# Substitutions in a minibinder against a DUF1036 protein

The target was a DUF1036 domain-containing protein from Celeribacter neptunius.

Target sequence: MRPVVIGLSAAFCASASASATASVKVRLESTCDAEMYVYLRYRNKKDEWRNAGWYTMEPYESFYINSDGPVLSNNLIFYVYADTKDGRGFFSRTRENDDHILKMRNSKAYLPALRLVGQPYDDYINVSVGCE

Starting binder: QEFSEEFLEFVSEVMVQFLKYKKERGDNSNLIDKEEFKKFLIEQGIATEENFEDLYEKFQQARAQIREQLAQGLSDDDVEVLPAQ

Modelled complex:
Amino acid sequence: MRPVVIGLSAAFCASASASATASVKVRLESTCDAEMYVYLRYRNKKDEWRNAGWYTMEPYESFYINSDGPVLSNNLIFYVYADTKDGRGFFSRTRENDDHILKMRNSKAYLPALRLVGQPYDDYINVSVGCE
Amino acid sequence: QEFSEEFLEFVSEVMVQFLKYKKERGDNSNLIDKEEFKKFLIEQGIATEENFEDLYEKFQQARAQIREQLAQGLSDDDVEVLPAQ
Repeated sequence: MRPVVIGLSAAFCASASASATASVKVRLESTCDAEMYVYLRYRNKKDEWRNAGWYTMEPYESFYINSDGPVLSNNLIFYVYADTKDGRGFFSRTRENDDHILKMRNSKAYLPALRLVGQPYDDYINVSVGCE
Repeated sequence: QEFSEEFLEFVSEVMVQFLKYKKERGDNSNLIDKEEFKKFLIEQGIATEENFEDLYEKFQQARAQIREQLAQGLSDDDVEVLPAQ
């Protein structure tokens, strides 16, 4: 299976293109050898930020995410928090990522969030989370 | 089981500060190394050798409580993404 950028890359080659609001399903993938809890925010076809999660993921599991129907994202940007059930780690940032937090309106508590760029394929975006 | 809002905020801050500590040392891994976390907490004056194991357990429980609060039906409008500092 080869990653193909035809849908999104082709649409972005001409920013005036009518395909600017296309939305595609999201595949969540774990590369962790432990059970993970995953929560993410995505932008839907109406250009609204939505919550998805919590997902309990078995080691190395992948699936198309669902949150009151299929999760369809209009872009490649996601904000993700994940941690392992065994307490060994949490998914955070890469070297040059923007540090963010997930803040609840009615609480002082928050969780660190990683801004991720998903990998586009023909008819889905892959969002990969791991514990390494 | 029920930690105060102030303690949950503190745990949140500790998580972010530990990530900054790792980044400053060139460690971009997602893994909490318990020994490194212990050194960090002692260095910050948050823990001692004697109380670290108890405090570590409380941090794990607090993270679970934060996860539960986020899960308890917060609408999309009740969660926002903000820059860290």

All structures and binding changes were computed, reflecting a model's assessment of each interface rather than measurements.

## Design 1: N30H

Binder loop residue N30 packed against target F90, F91, C131 and E132 and hydrogen-bonded to S92 and G130. The N30H variant showed improved predicted binding over the starting design and became the current lead. H30 lay against target F90, P112, A113 and L114 and hydrogen-bonded to D99, while binder residues 30 and 31 gained backbone bonds to F90. The imidazole ring probably suited this site by combining nonpolar packing with hydrogen bonding.

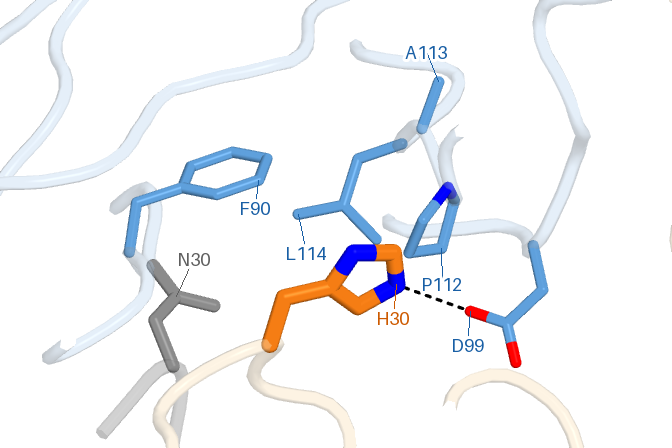
N30H near target F90, D99 and P112–L114, with the old binder overlaid on the new pose (old side chain gray, new orange, target blue). In every panel, a dashed line is a polar contact in that particular model; the description keeps to bonds found in a majority of the models.

## Design 2: L70M and V81K

L70, in binder helix 3, contacted target Y39, W54, L102 and M104, and V81, in the binder's strand, contacted Y79 and H100. Together, L70M and V81K weakened the predicted interaction and were dropped. M70 added target L111, but the pose shifted: K81 formed a salt bridge with target E61, and binder H30 lost its D99 bond. A long, charged side chain may have fitted poorly beside Y79.

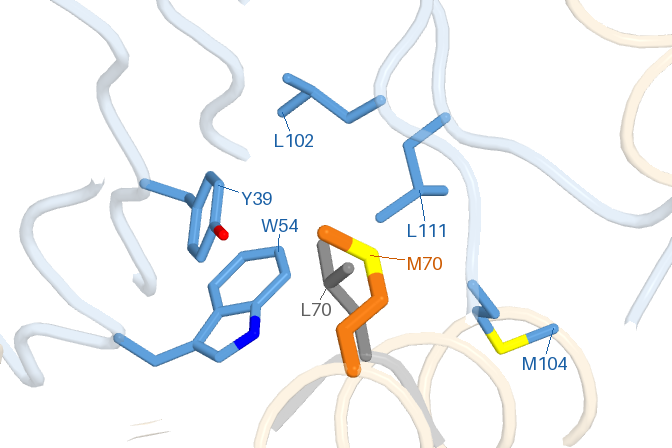
L70M with target Y39, W54, L102, M104 and L111.

## Design 3: L31V and E80I

Binder loop residue L31 packed against target F90, F91, C131 and E132, while strand residue E80 contacted K103. Following L31V and E80I, the binder was predicted to bind more weakly, and neither was kept. Both positions retained their backbone bonds, and I80 reached target R105, but V31 no longer packed on F90 or C131. The shorter valine possibly covered this patch less well.

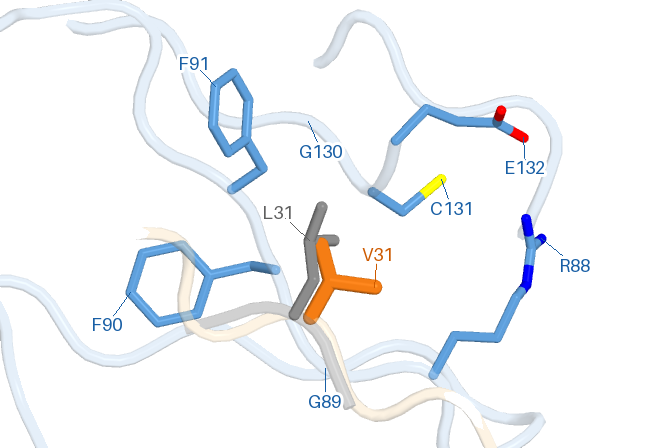
L31V beside target F90, F91, C131 and E132.

## Design 4: K23L and L82F

K23, in binder helix 1, grazed target D99, and strand residue L82 packed on I101 and shared a backbone bond with it. The modelled result of K23L with L82F was a large loss in affinity, so the current lead stood. L23 contacted target R93 and R95, and F82 touched I101 and K103 without the backbone bond. The bulky ring may have disturbed strand pairing, although removing a positive charge near D99 could also have contributed.

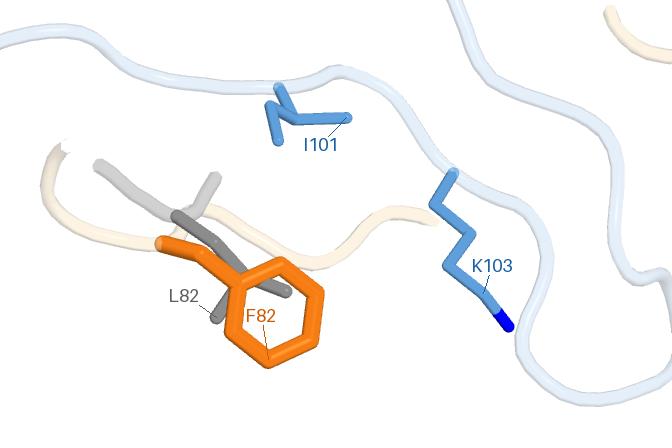
L82F with target I101 and K103.

## Design 5: L70F and V81A

Binder L70 lay against target Y39, W54, L102 and M104, and V81 against Y79 and H100. The predicted consequence of L70F with V81A was strengthened binding, and this design became the current lead. F70 contacted target W54, L102, K103, M104 and L111, while A81 touched only Y79. Binder E6 also gained a salt bridge to target K108, and E13 bonded to Y110. Phenylalanine plausibly filled the hydrophobic patch better, but neither substitution was tested alone.

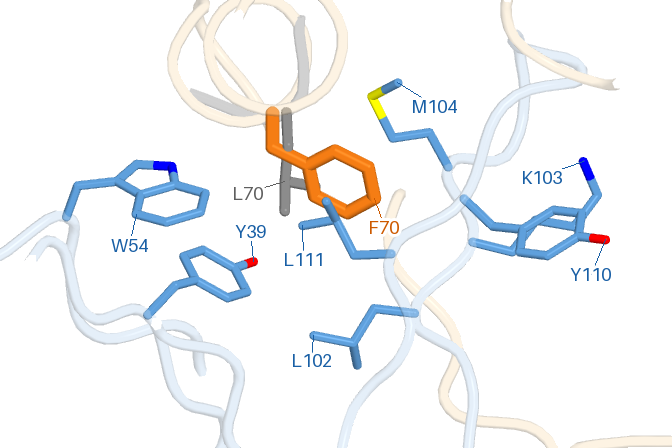
L70F among target Y39, W54, L102, M104 and L111.

## Design 6: H30N and L82I

Binder H30 packed on target F90 and P112–L114 and bonded to D99 and the P112 backbone; L82 paired with I101. The H30N/L82I variant showed reduced predicted binding and was discarded. N30 lost the D99, P112 and A113 contacts, and I82 kept its backbone bond but packed on K103 instead of I101. Losing the histidine's interactions was a likely cause.

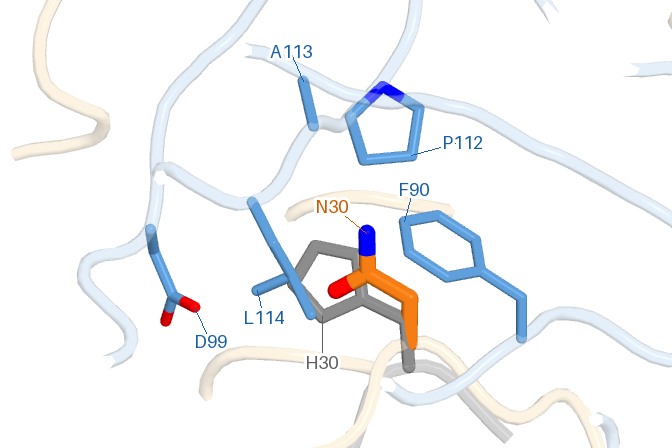
H30N with target F90, D99 and P112–L114.

## Design 7: S12M and R67W

S12, in binder helix 1, packed on target Y110 and bonded to its backbone, while R67, in helix 3, rested against Y37 and W54. S12M with R67W greatly weakened the predicted interaction, and both were dropped. The pose shifted, with M12 leaving Y110 for target Y81 and F90, and W67 spreading across Y37–Y39, W54 and Y81–D83. Either larger side chain could have displaced the binder.

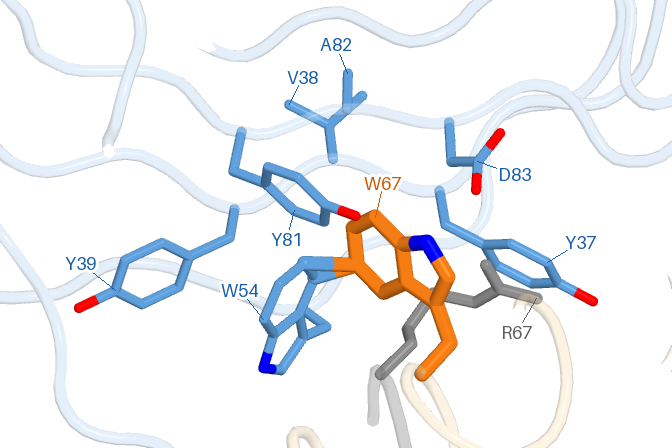
R67W with target Y37–Y39, W54 and Y81–D83.

## Design 8: R67L

Binder R67, which lay against target Y37 and W54, was replaced alone. Following R67L, the binder was predicted to bind far more weakly, and arginine was retained. L67 contacted target W54, Y81, D83 and L111 but not Y37. Hydrophobic packing apparently could not replace a long, positively charged side chain beside aromatic rings and the acidic D83.

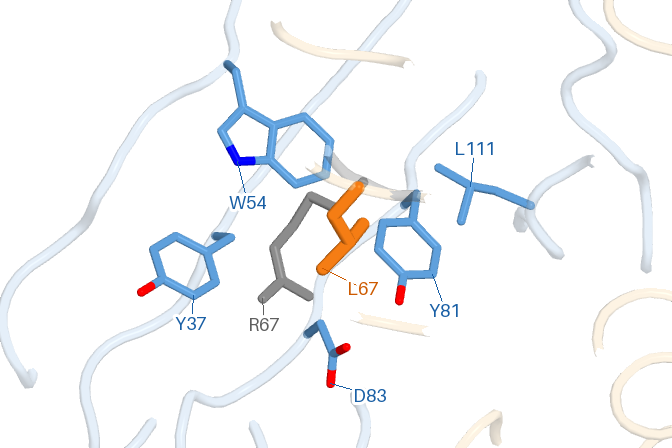
L67 from R67L with target Y37, W54, Y81, D83 and L111.

## Design 9: R67S

The same binder arginine, packed on target Y37 and W54, was changed to serine. The computed effect of R67S was a loss in affinity, leaving the current lead in place. S67 only brushed target Y81 and L111, again suggesting that arginine's reach and charge mattered. The contacts did not explain why serine cost less than leucine.

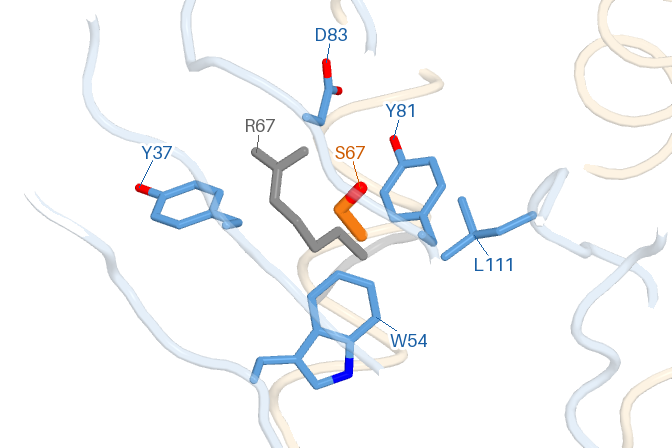
R67S with target Y37, W54, Y81, D83 and L111.

## Design 10: S12R and Y56L

Binder S12 bonded to the target Y110 backbone, and Y56, in helix 3, lightly touched D86 and G87. The predicted consequence of S12R with Y56L was much weaker binding, and neither was kept. R12 contacted target Y110 and P112, but the backbone bond was gone, L56 made no lasting contact, and binder E5 lost its bonds to target S107 and K108. A large residue at position 12 may have unseated helix 1, though Y56L could share responsibility.

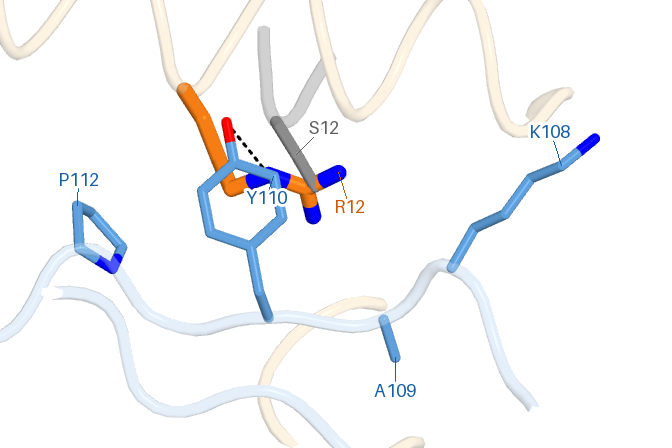
S12R with target K108–Y110 and P112.

## Design 11: R63A

R63, in binder helix 3, formed a salt bridge with target D83. The R63A variant showed greatly reduced predicted binding and was discarded. A63 had no persistent target contact, and nearby binder Q60 lost its bond to the target D86 backbone. The charge pair probably anchored this part of the helix.

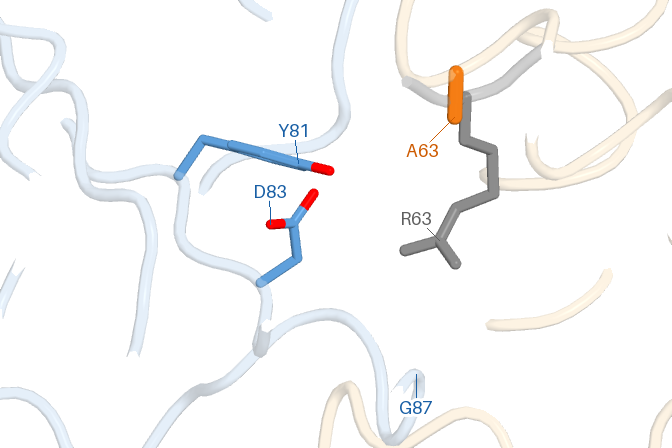
R63A near target Y81, D83 and G87.

## Design 12: E80D

Binder E80 shared a backbone hydrogen bond with target K103. E80D weakened the predicted interaction, so glutamate stayed. D80 kept the same bond, and the contacts offered no explanation. Aspartate's low preference for β-strands was one possible cause.

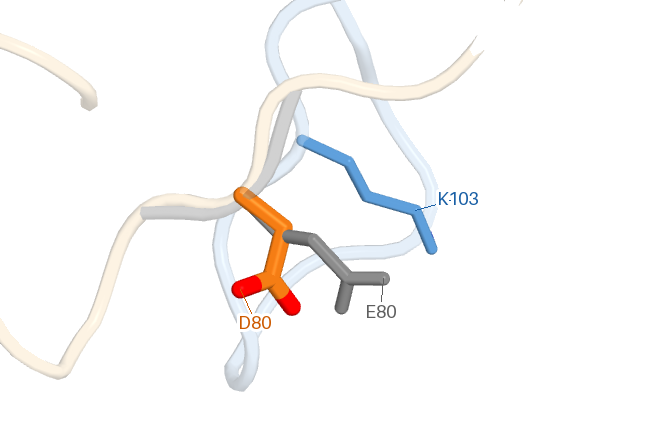
E80D beside target K103.

## Design 13: M15H and L82V

M15, in binder helix 1, made only glancing contact with target P112, and L82 paired with I101. Following M15H and L82V, the binder was predicted to bind more strongly, and this design became the current lead. H15 packed against target Y81 and P112, and V82 kept the backbone bond while contacting both I101 and K103. Ring packing at position 15 and a compact, strand-favoring valine could each have helped.

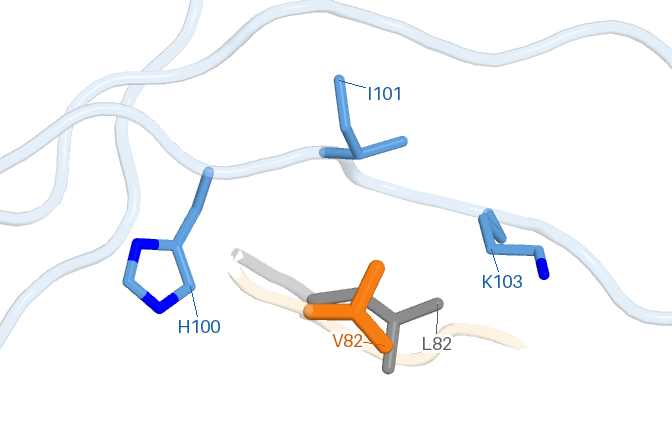
L82V with target H100, I101 and K103.

## Design 14: Q60I and A84V

Binder Q60 bonded to the target D86 backbone, and A84, near the C-terminus, packed on D99 and I101. The prediction for Q60I with A84V was no real difference in affinity, and the current lead was retained. I60 merely skimmed target K85–G87, and V84 kept the backbone bond to D99 while trading I101 for H100. The Q60 bond appeared dispensable, unless valine compensated for it.

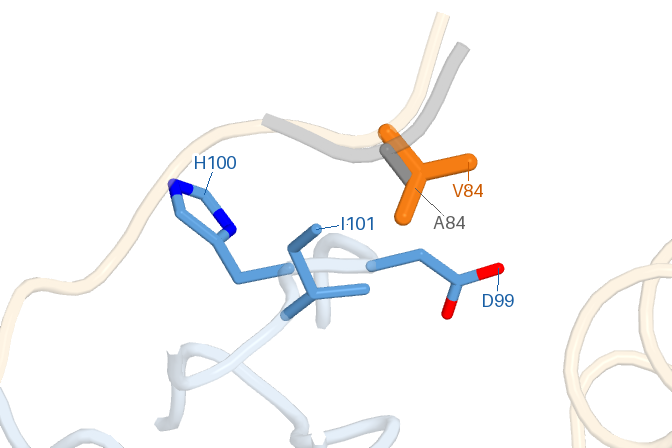
A84V with target D99, H100 and I101.

## Design 15: H30N

Binder H30, in contact with target F90, D99 and P112–L114, was reverted alone. The predicted consequence of H30N was greatly weakened binding, so histidine stayed. N30 contacted only F90, and neighboring binder L31 lost its backbone bond to that residue. This supported the inference that histidine held the loop in place.

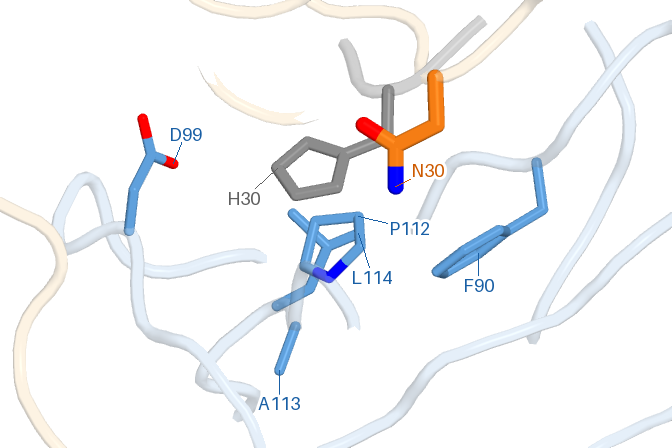
H30N with target F90, D99, P112, A113 and L114.

## Design 16: A84V

Binder A84, which packed on target D99 and I101, was substituted alone. The A84V variant showed essentially unchanged predicted binding and was not adopted. V84 again kept its backbone bond and exchanged I101 for H100. Valine was therefore unlikely to have masked a cost of Q60I in design 14.

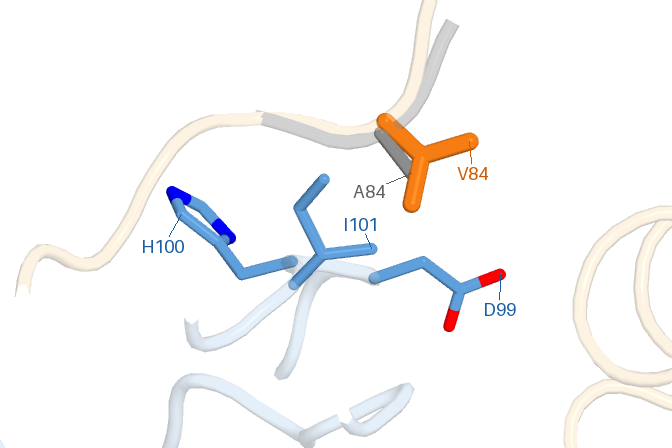
A84V beside target D99–I101.

## Final design

Design 13 was the best overall, carrying M15H, N30H, L70F, V81A and L82V. Its interface was predicted with confidence, and its computed binding was far better than that of the starting design.

Final binder: QEFSEEFLEFVSEVHVQFLKYKKERGDNSHLIDKEEFKKFLIEQGIATEENFEDLYEKFQQARAQIREQFAQGLSDDDVEAVPAQ

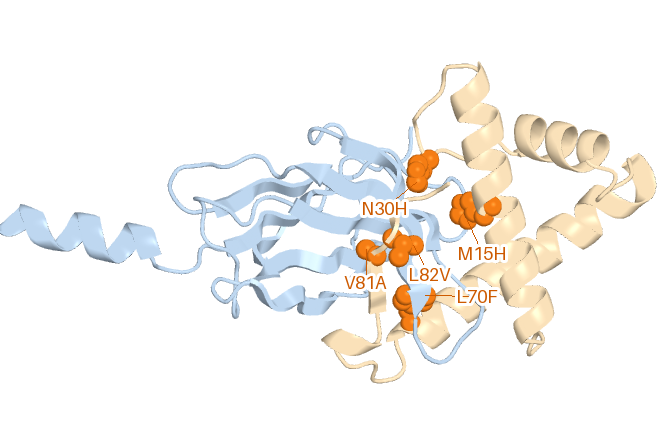
The final complex, with the target pale blue, the binder pale orange and substituted side chains as orange spheres.

## What the predictions favored

Single substitutions gave the clearest evidence. The predictions favored histidine at binder position 30, bridging target F90, D99 and P112–L114; arginine at 63, paired with D83; and arginine at 67, against Y37 and W54. Glutamate was preferred to aspartate at 80, while 84 accepted alanine or valine.

Paired substitutions suggested phenylalanine at binder position 70 for the hydrophobic patch around target W54, L102 and M104, and histidine at 15 against Y81 and P112. They also pointed to serine at 12 beside Y110, leucine at 31 against F90 and F91, and compact nonpolar residues at 81 and 82, where the binder strand paired with the target's D99–R105 stretch.

The predictions argued against replacing H30, R63 or R67 and, less conclusively, against bulk at 12 or 82 and lysine at 81. Added contacts did not help in designs that also shifted the pose or broke the strand's backbone pairing.